The target is a toxin-like protein from Paenibacillus larvae.

Target sequence: MGEKLGSLTIEKGQGPDSENVLSISEFGGICQEWIKVLPETNYKVELSVKQDADDGSEVTIASKNGKELGKLAIKEKESNGEFKTYTFHFHSGQNTEVGLYFVYLASSGTKHPMNVTNFKITRR

Starting nanobody, numbered sequentially along its chain: QVQLVESGGGLVQAGGSLRLSCAASGSSFTFNYMGWYRQAPGKERELVAAINPDDGTTYYADSVKGRFTISRDNAKNTVYLQMNSLKPEDTAVYYCAALSYQGIKTYWGQGTQVTVSS

Backbone model:
Amino acid sequence: MGEKLGSLTIEKGQGPDSENVLSISEFGGICQEWIKVLPETNYKVELSVKQDADDGSEVTIASKNGKELGKLAIKEKESNGEFKTYTFHFHSGQNTEVGLYFVYLASSGTKHPMNVTNFKITRR
Amino acid sequence: QVQLVESGGGLVQAGGSLRLSCAASGSSFTFNYMGWYRQAPGKERELVAAINPDDGTTYYADSVKGRFTISRDNAKNTVYLQMNSLKPEDTAVYYCAALSYQGIKTYWGQGTQVTVSS
Repeated sequence: MGEKLGSLTIEKGQGPDSENVLSISEFGGICQEWIKVLPETNYKVELSVKQDADDGSEVTIASKNGKELGKLAIKEKESNGEFKTYTFHFHSGQNTEVGLYFVYLASSGTKHPMNVTNFKITRR
Repeated sequence: QVQLVESGGGLVQAGGSLRLSCAASGSSFTFNYMGWYRQAPGKERELVAAINPDDGTTYYADSVKGRFTISRDNAKNTVYLQMNSLKPEDTAVYYCAALSYQGIKTYWGQGTQVTVSS
């Protein structure tokens, strides 16, 4: 069986503008808990993803109770291995903290990891 | 302890159908993803299909799109894989997998053999 958590590496300088890149290569993911937010506020989430497998991946913002507040689903593989910028939005509701979850539904031992860089959350 | 138990595998002729089931037990929380992976002899394990039980979002490998359907029964904590138009290249051990956001934990079943004869 694969690992209980996906493999995580930091690829220094490998992003579109030589940023560090978070690379996830197995079924699982990584999270950042907890990110402070203002209640009753709209936010924009922006990130760059490179993934050229036909596996699924998701980026999710959720409350402490696991309620999904916003999600980006990447269901199609990206041809030619280039980073692509994605955006989505969420409303914080009554929450003052949220979790950020990167989930990669890839096969164990995949040759085509999910690579993430340039992550931003901005108030709208 | 979380346990995932697969059933429904077996031998079937090409063009036939099978329905796999994966029942989850031993947890008081719902999973954020459940799904199926498969591994044929000498090959790497690959994603087949996954579902978010909460909102119904589904994912499929290109090789099975249009032939396989993943679904869920939340009351039974069970996911299903309906496999139609089976081909010999679908022969593999099929594993149920689940993921929880709490601590990004993954869970795997023991596997069920699917054999498709020509």

Every structure and effect described here comes from computational prediction rather than measurement.

## Step 1: CDR1 and CDR3

Y33F+Y101G+I104L in the binder is predicted to disfavor binding. In the starting design, binder Y33 and Y101 hydrogen-bond to target E58 and T60 respectively, while I104 rests against target L5 and C31. The variant cannot be placed reliably. Losing the ring at 101 is a plausible cause, but the mutations are not separated.

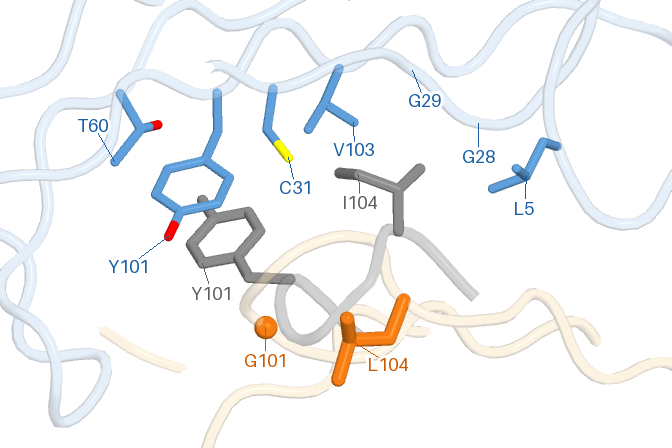
I104L+Y101G overlaid on the earlier pose near target L5, C31 and T60, with old side chains gray, new ones orange and target residues blue. In every panel, a dashed line is a polar contact in that particular model; some don't hold up in repeat predictions, and the text doesn't count them.

## Step 2: Two tyrosines

The binder carrying Y33M+Y59T is predicted to underperform the running best, still the starting design. Both tyrosines hydrogen-bond to target E58 and lie against target L105. The new pose is uncertain; flexible methionine and short threonine probably cannot supply both broad packing and a far-reaching hydroxyl.

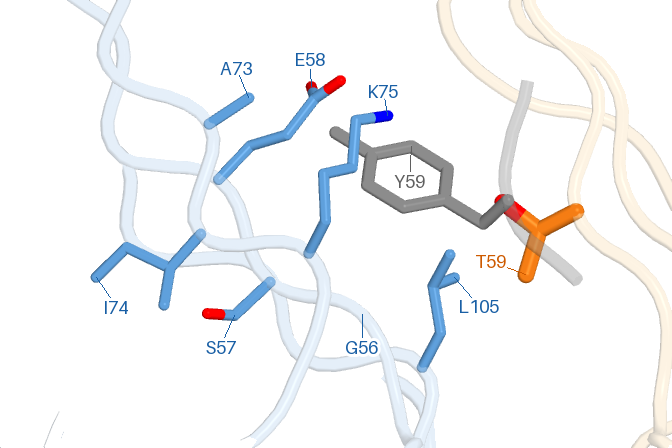
Y59T beside target E58, K75 and L105.

## Step 3: CDR2 and CDR3

In the model, N52D+L99N hurts binding. Binder L99 covers target F27, G28 and V103, while N52 grazes target E68 and K71. No dependable pose emerges, but a polar amide would suit the hydrophobic patch poorly, and aspartate might repel E68.

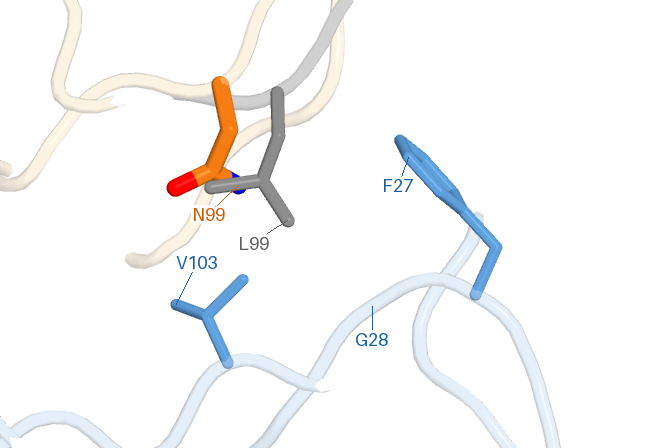
L99N beside target F27, G28 and V103.

## Step 4: Three hydroxyl side chains

Should the binder carry T57Q+Y101T+T106M, its affinity is expected to fall. The original residues contact target K71, T60 and F27 respectively. Their replacements have no trustworthy placement, though shrinking binder position 101 may again cost packing.

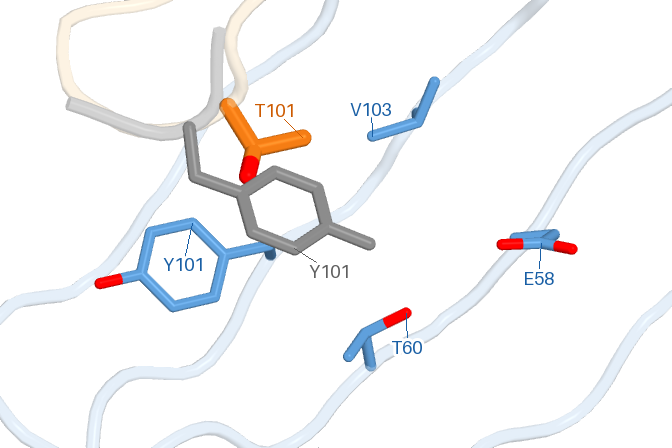
Y101T overlaid on the earlier pose near target T60, Y101 and V103.

## Step 5: Positions 59, 97 and 99

With Y59D+A97M+L99N, the complex is predicted to form less readily. Binder A97 and L99 both meet target F27, and Y59 bonds to target E58. The new geometry is unresolved. Crowding by methionine, lost hydrophobic contact and an acid near E58 could each contribute.

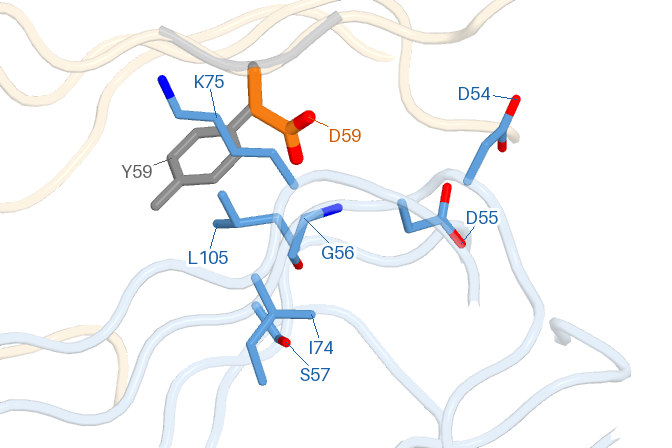
Y59D overlaid on the earlier pose near target D54, K75 and L105.

## Step 6: Larger side chains

The N52Y+L99W+T106I variant is predicted to bind less strongly. Binder L99 and T106 both touch target F27, and the variant finds no convincing fit. Tryptophan may be too bulky here despite being hydrophobic.

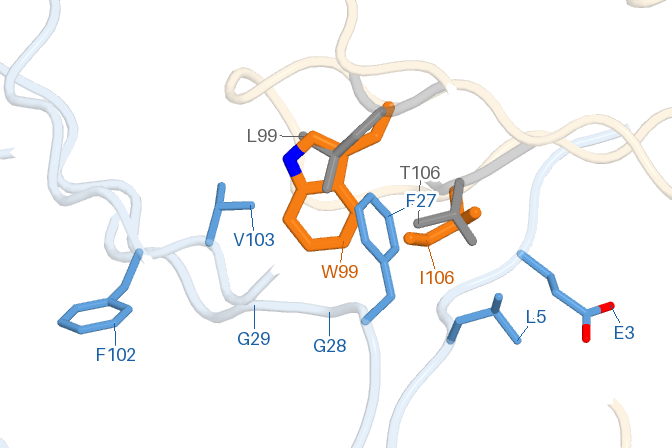
L99W+T106I beside target L5, F27 and V103.

## Step 7: Charges in CDR3

Q102E+T106R is predicted to favor binding and becomes the running best. Binder T106 only touches target F27. R106 keeps that contact, forms salt bridges with target E3 and E26, and pairs its backbone with E3. Binder I104 also gains a backbone bond to target L5, although binder Y101 loses its bond to target T60.

E102 merely brushes target E33, where Q102 has no steady contact. Arginine reaching two acids is thus the likelier contributor, though it is not tested alone.

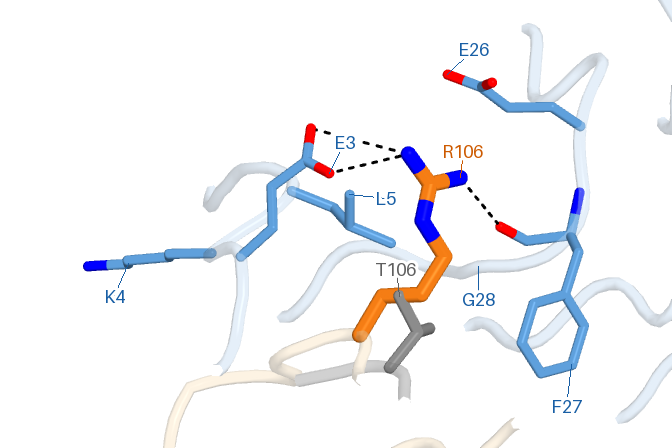
T106R beside target E3, E26 and F27.

## Step 8: Smaller side chains

The binder carrying Y33V+L99A is predicted to fall far short of the running best. Binder Y33 and L99 share target V103 as a packing partner. The variant's pose is unreliable, and shortening both probably leaves that surface uncovered.

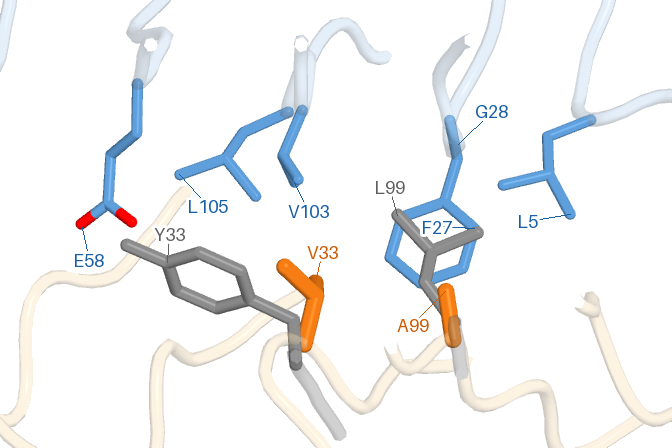
Y33V+L99A beside target F27, E58 and V103.

## Step 9: Moving positive charge

In the model, Y33R+L99K+R106S hurts binding severely. No credible pose remains. Serine presumably cannot replace binder R106's salt bridges, while the new charges would face hydrophobic target V103, previously covered by tyrosine and leucine.

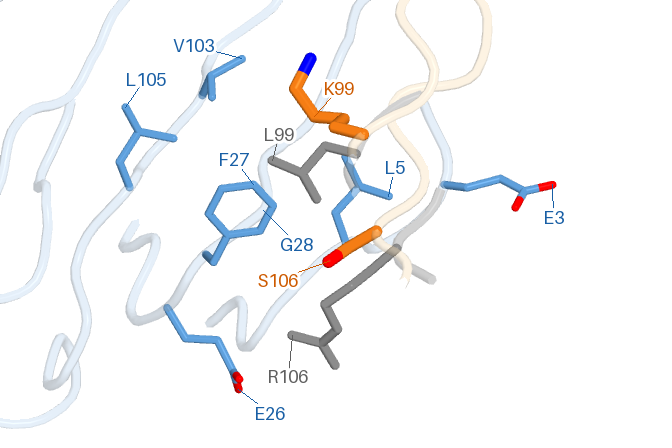
L99K+R106S beside target E3, E26 and V103.

## Step 10: Positions 59 and 107

Should the binder carry Y59T+Y107G, its predicted affinity drops sharply. Binder Y59 lies against target G56, K75 and L105, and binder Y107 against target M1 and G2. The new contacts are uncertain, but removing both rings may loosen two separate parts of the interface.

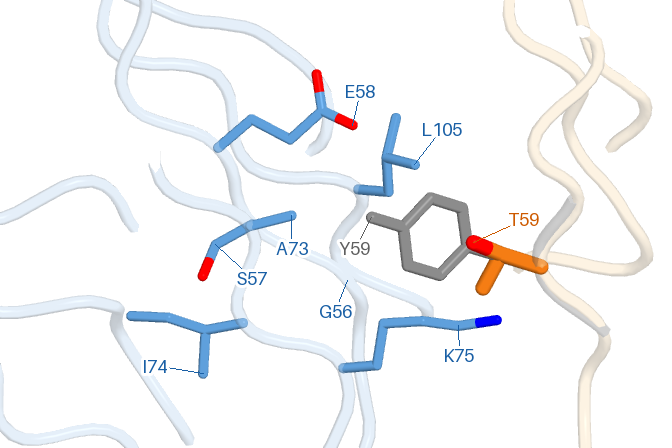
Y59T overlaid on the earlier pose near target G56, K75 and L105.

## Step 11: Positions 99 and 107

With L99G+Y107F, the complex is predicted to form much less readily, and its geometry is unsettled. Phenylalanine keeps a ring for target M1, whereas glycine leaves no side chain for target F27 and V103. That makes L99G the stronger suspect.

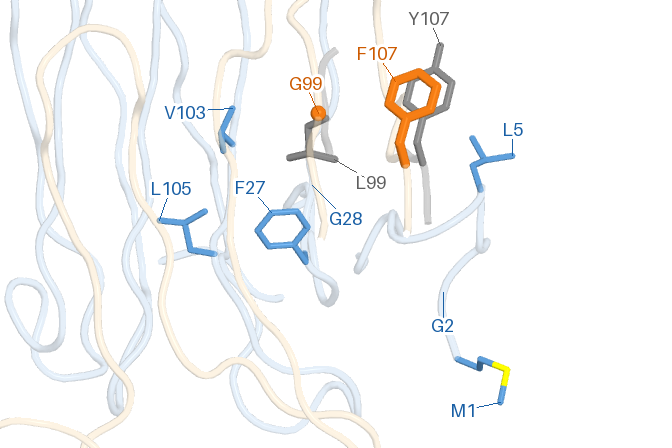
L99G+Y107F beside target M1, F27 and V103.

## Step 12: Added aromatics

The A98W+K105Y variant is expected to bind less strongly. Binder A98 only skims target F27, and K105 lies along target G2, E3 and K4. The variant is not placed with confidence; the large rings might distort CDR3.

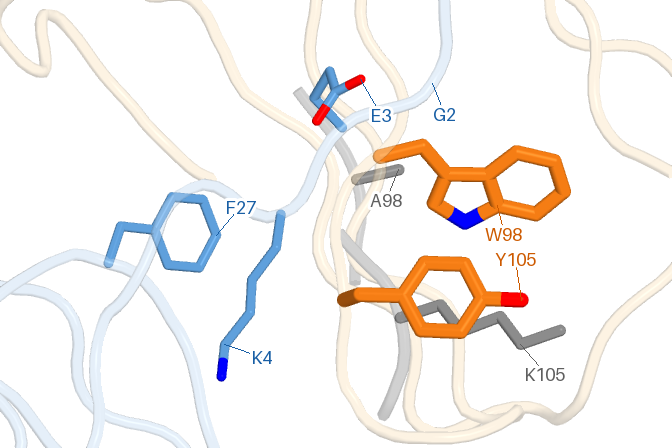
A98W+K105Y beside target E3, K4 and F27.

## Step 13: Three CDR3 positions

L99S+I104Y+Y107F is predicted to disfavor binding strongly. Although the new contacts are unknown, serine probably gives up leucine's hydrophobic packing, and tyrosine may not fit where binder I104 meets target G29 and C31.

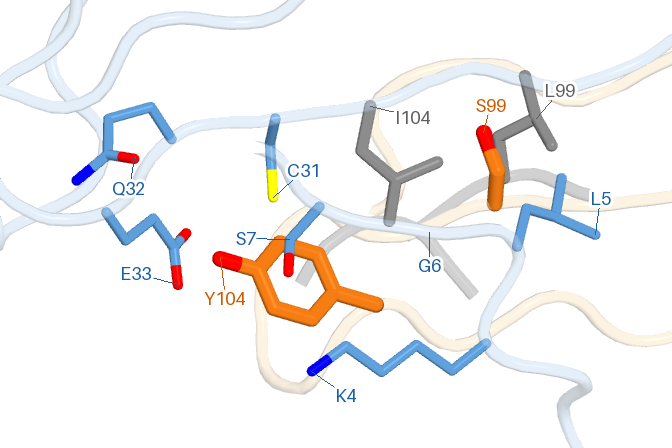
L99S+I104Y overlaid on the earlier pose near target L5, C31 and E33.

## Step 14: Tyrosine to phenylalanine

The binder carrying Y33F+Y101F is predicted to outperform the running best by a wide margin and replaces it. Binder F33 loses the hydrogen bond to target E58 but keeps its packing. Binder position 101, previously making only glancing contact, now settles against target T60, A62, G66 and Y101, perhaps because this surface suits a less polar ring. Framework E44 and R45 also engage target S108.

Y33F also appears in step 1, a reminder that a losing combination does not rule out each of its members.

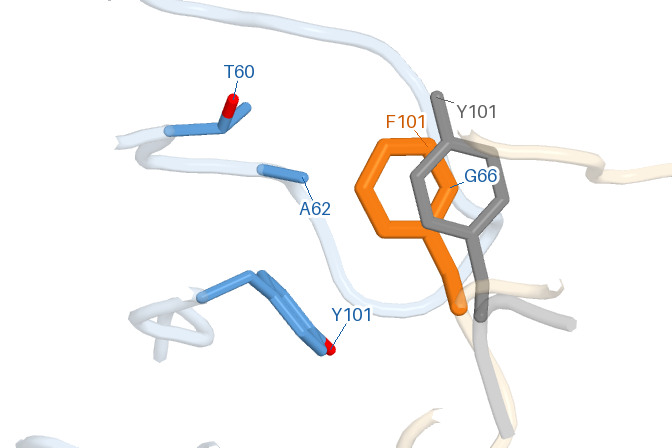
Y101F beside target T60, A62, G66 and Y101.

## Step 15: Positions 30 and 104

In the model, T30R+I104Q neither helps nor hurts binding appreciably and is not kept. Binder position 30 shifts from target G66 to K67. Q104 gains hydrogen bonds to target K4 and E33 but gives up isoleucine's contacts with target G29, I30 and Y101. Gains and losses may cancel.

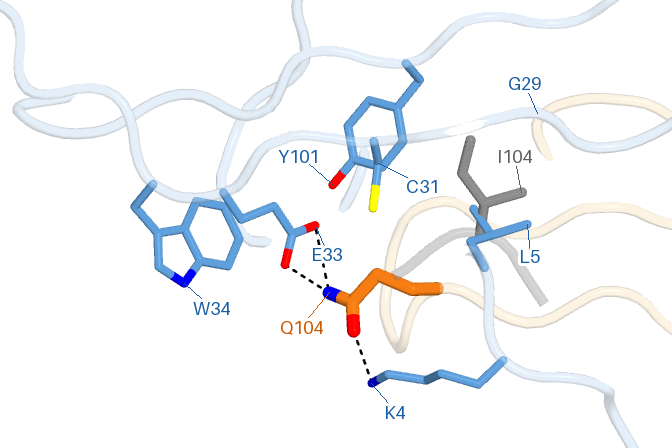
I104Q beside target K4, C31 and E33.

## Step 16: Positions 59, 103 and 105

Should the binder carry Y59Q+G103Y+K105Q, its affinity is expected to fall steeply. Binder Q59 loses tyrosine's close packing and its bond to target E58. Y103 loses glycine's backbone bond to target E33, and Q105 holds target E3 but not K4. All three losses could matter.

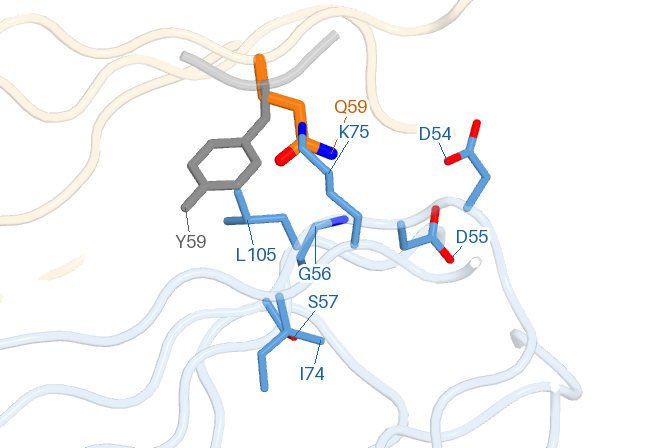
Y59Q beside target G56, K75 and L105.

## Step 17: Positions 54 and 101

With D54S+F101L, the complex is predicted to form about as readily, so the running best stands. Binder S54 replaces a like-charge encounter with target E68 by a hydrogen bond. L101 retains target T60 and Y101 but loses A62 and G66. Relieved repulsion may offset reduced packing.

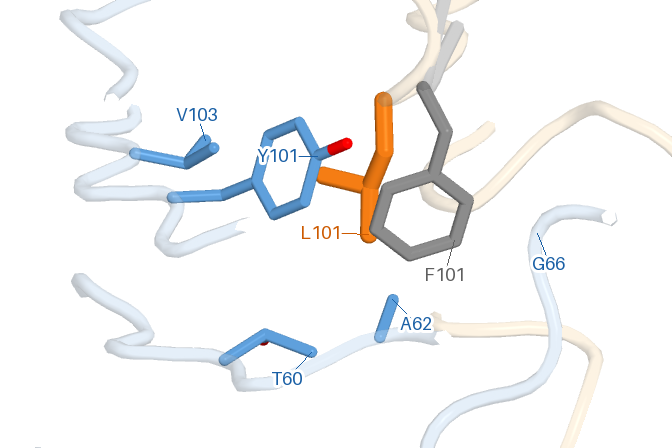
F101L beside target T60, A62 and Y101.

## Step 18: All three CDRs

The T30R+P53L+I104Q variant is predicted to bind more strongly and becomes the running best. Binder Q104 again bonds to target K4 and E33, and R30 now bonds to the backbone of target N65. Only P53L distinguishes this from step 15, so it makes the difference in this background. Neither proline nor leucine steadily touches the target, so direct contacts do not explain the gain; CDR2 may adjust its shape.

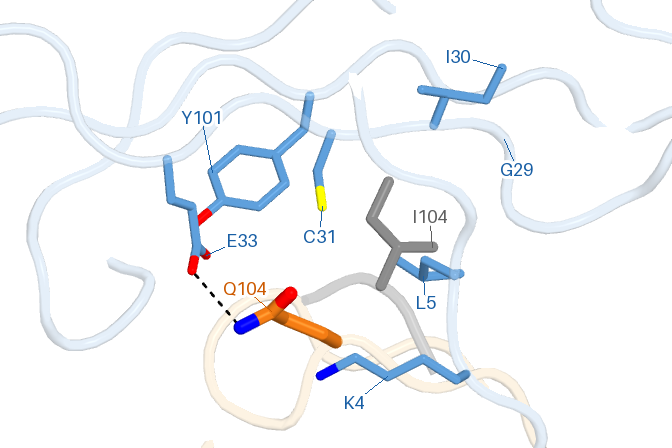
I104Q beside target K4, L5 and E33.

## What this target wants

The best design, predicted to bind far better than the start, carries T30R+Y33F+P53L+Y101F+Q102E+I104Q+T106R: QVQLVESGGGLVQAGGSLRLSCAASGSSFRFNFMGWYRQAPGKERELVAAINLDDGTTYYADSVKGRFTISRDNAKNTVYLQMNSLKPEDTAVYYCAALSFEGQKRYWGQGTQVTVSS

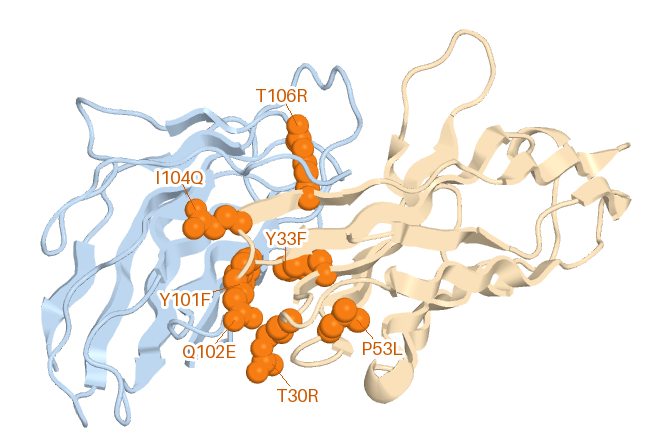
The final complex, with the target pale blue, the binder pale orange and mutated side chains as orange spheres.

The predictions favor a hydrophobic center: leucine at binder 99 against target G28 and V103, aromatic rings at binder 33 and 59 around target E58, and phenylalanine at binder 101 against target T60 and Y101. Binder Y37, A97 and W108 cover target F27.

Around that center, they favor arginine at binder 106 for target E3 and E26, and CDR3 backbone bonds to target E3 and L5. Binder 104 accepts isoleucine or glutamine, and L53 helps alongside R30 and Q104.

Because mutations come in groups, the warnings are inferences: avoid replacing binder L99, removing the rings at 33 and 59, shrinking 101 to glycine or threonine, or adding bulky aromatics along CDR3.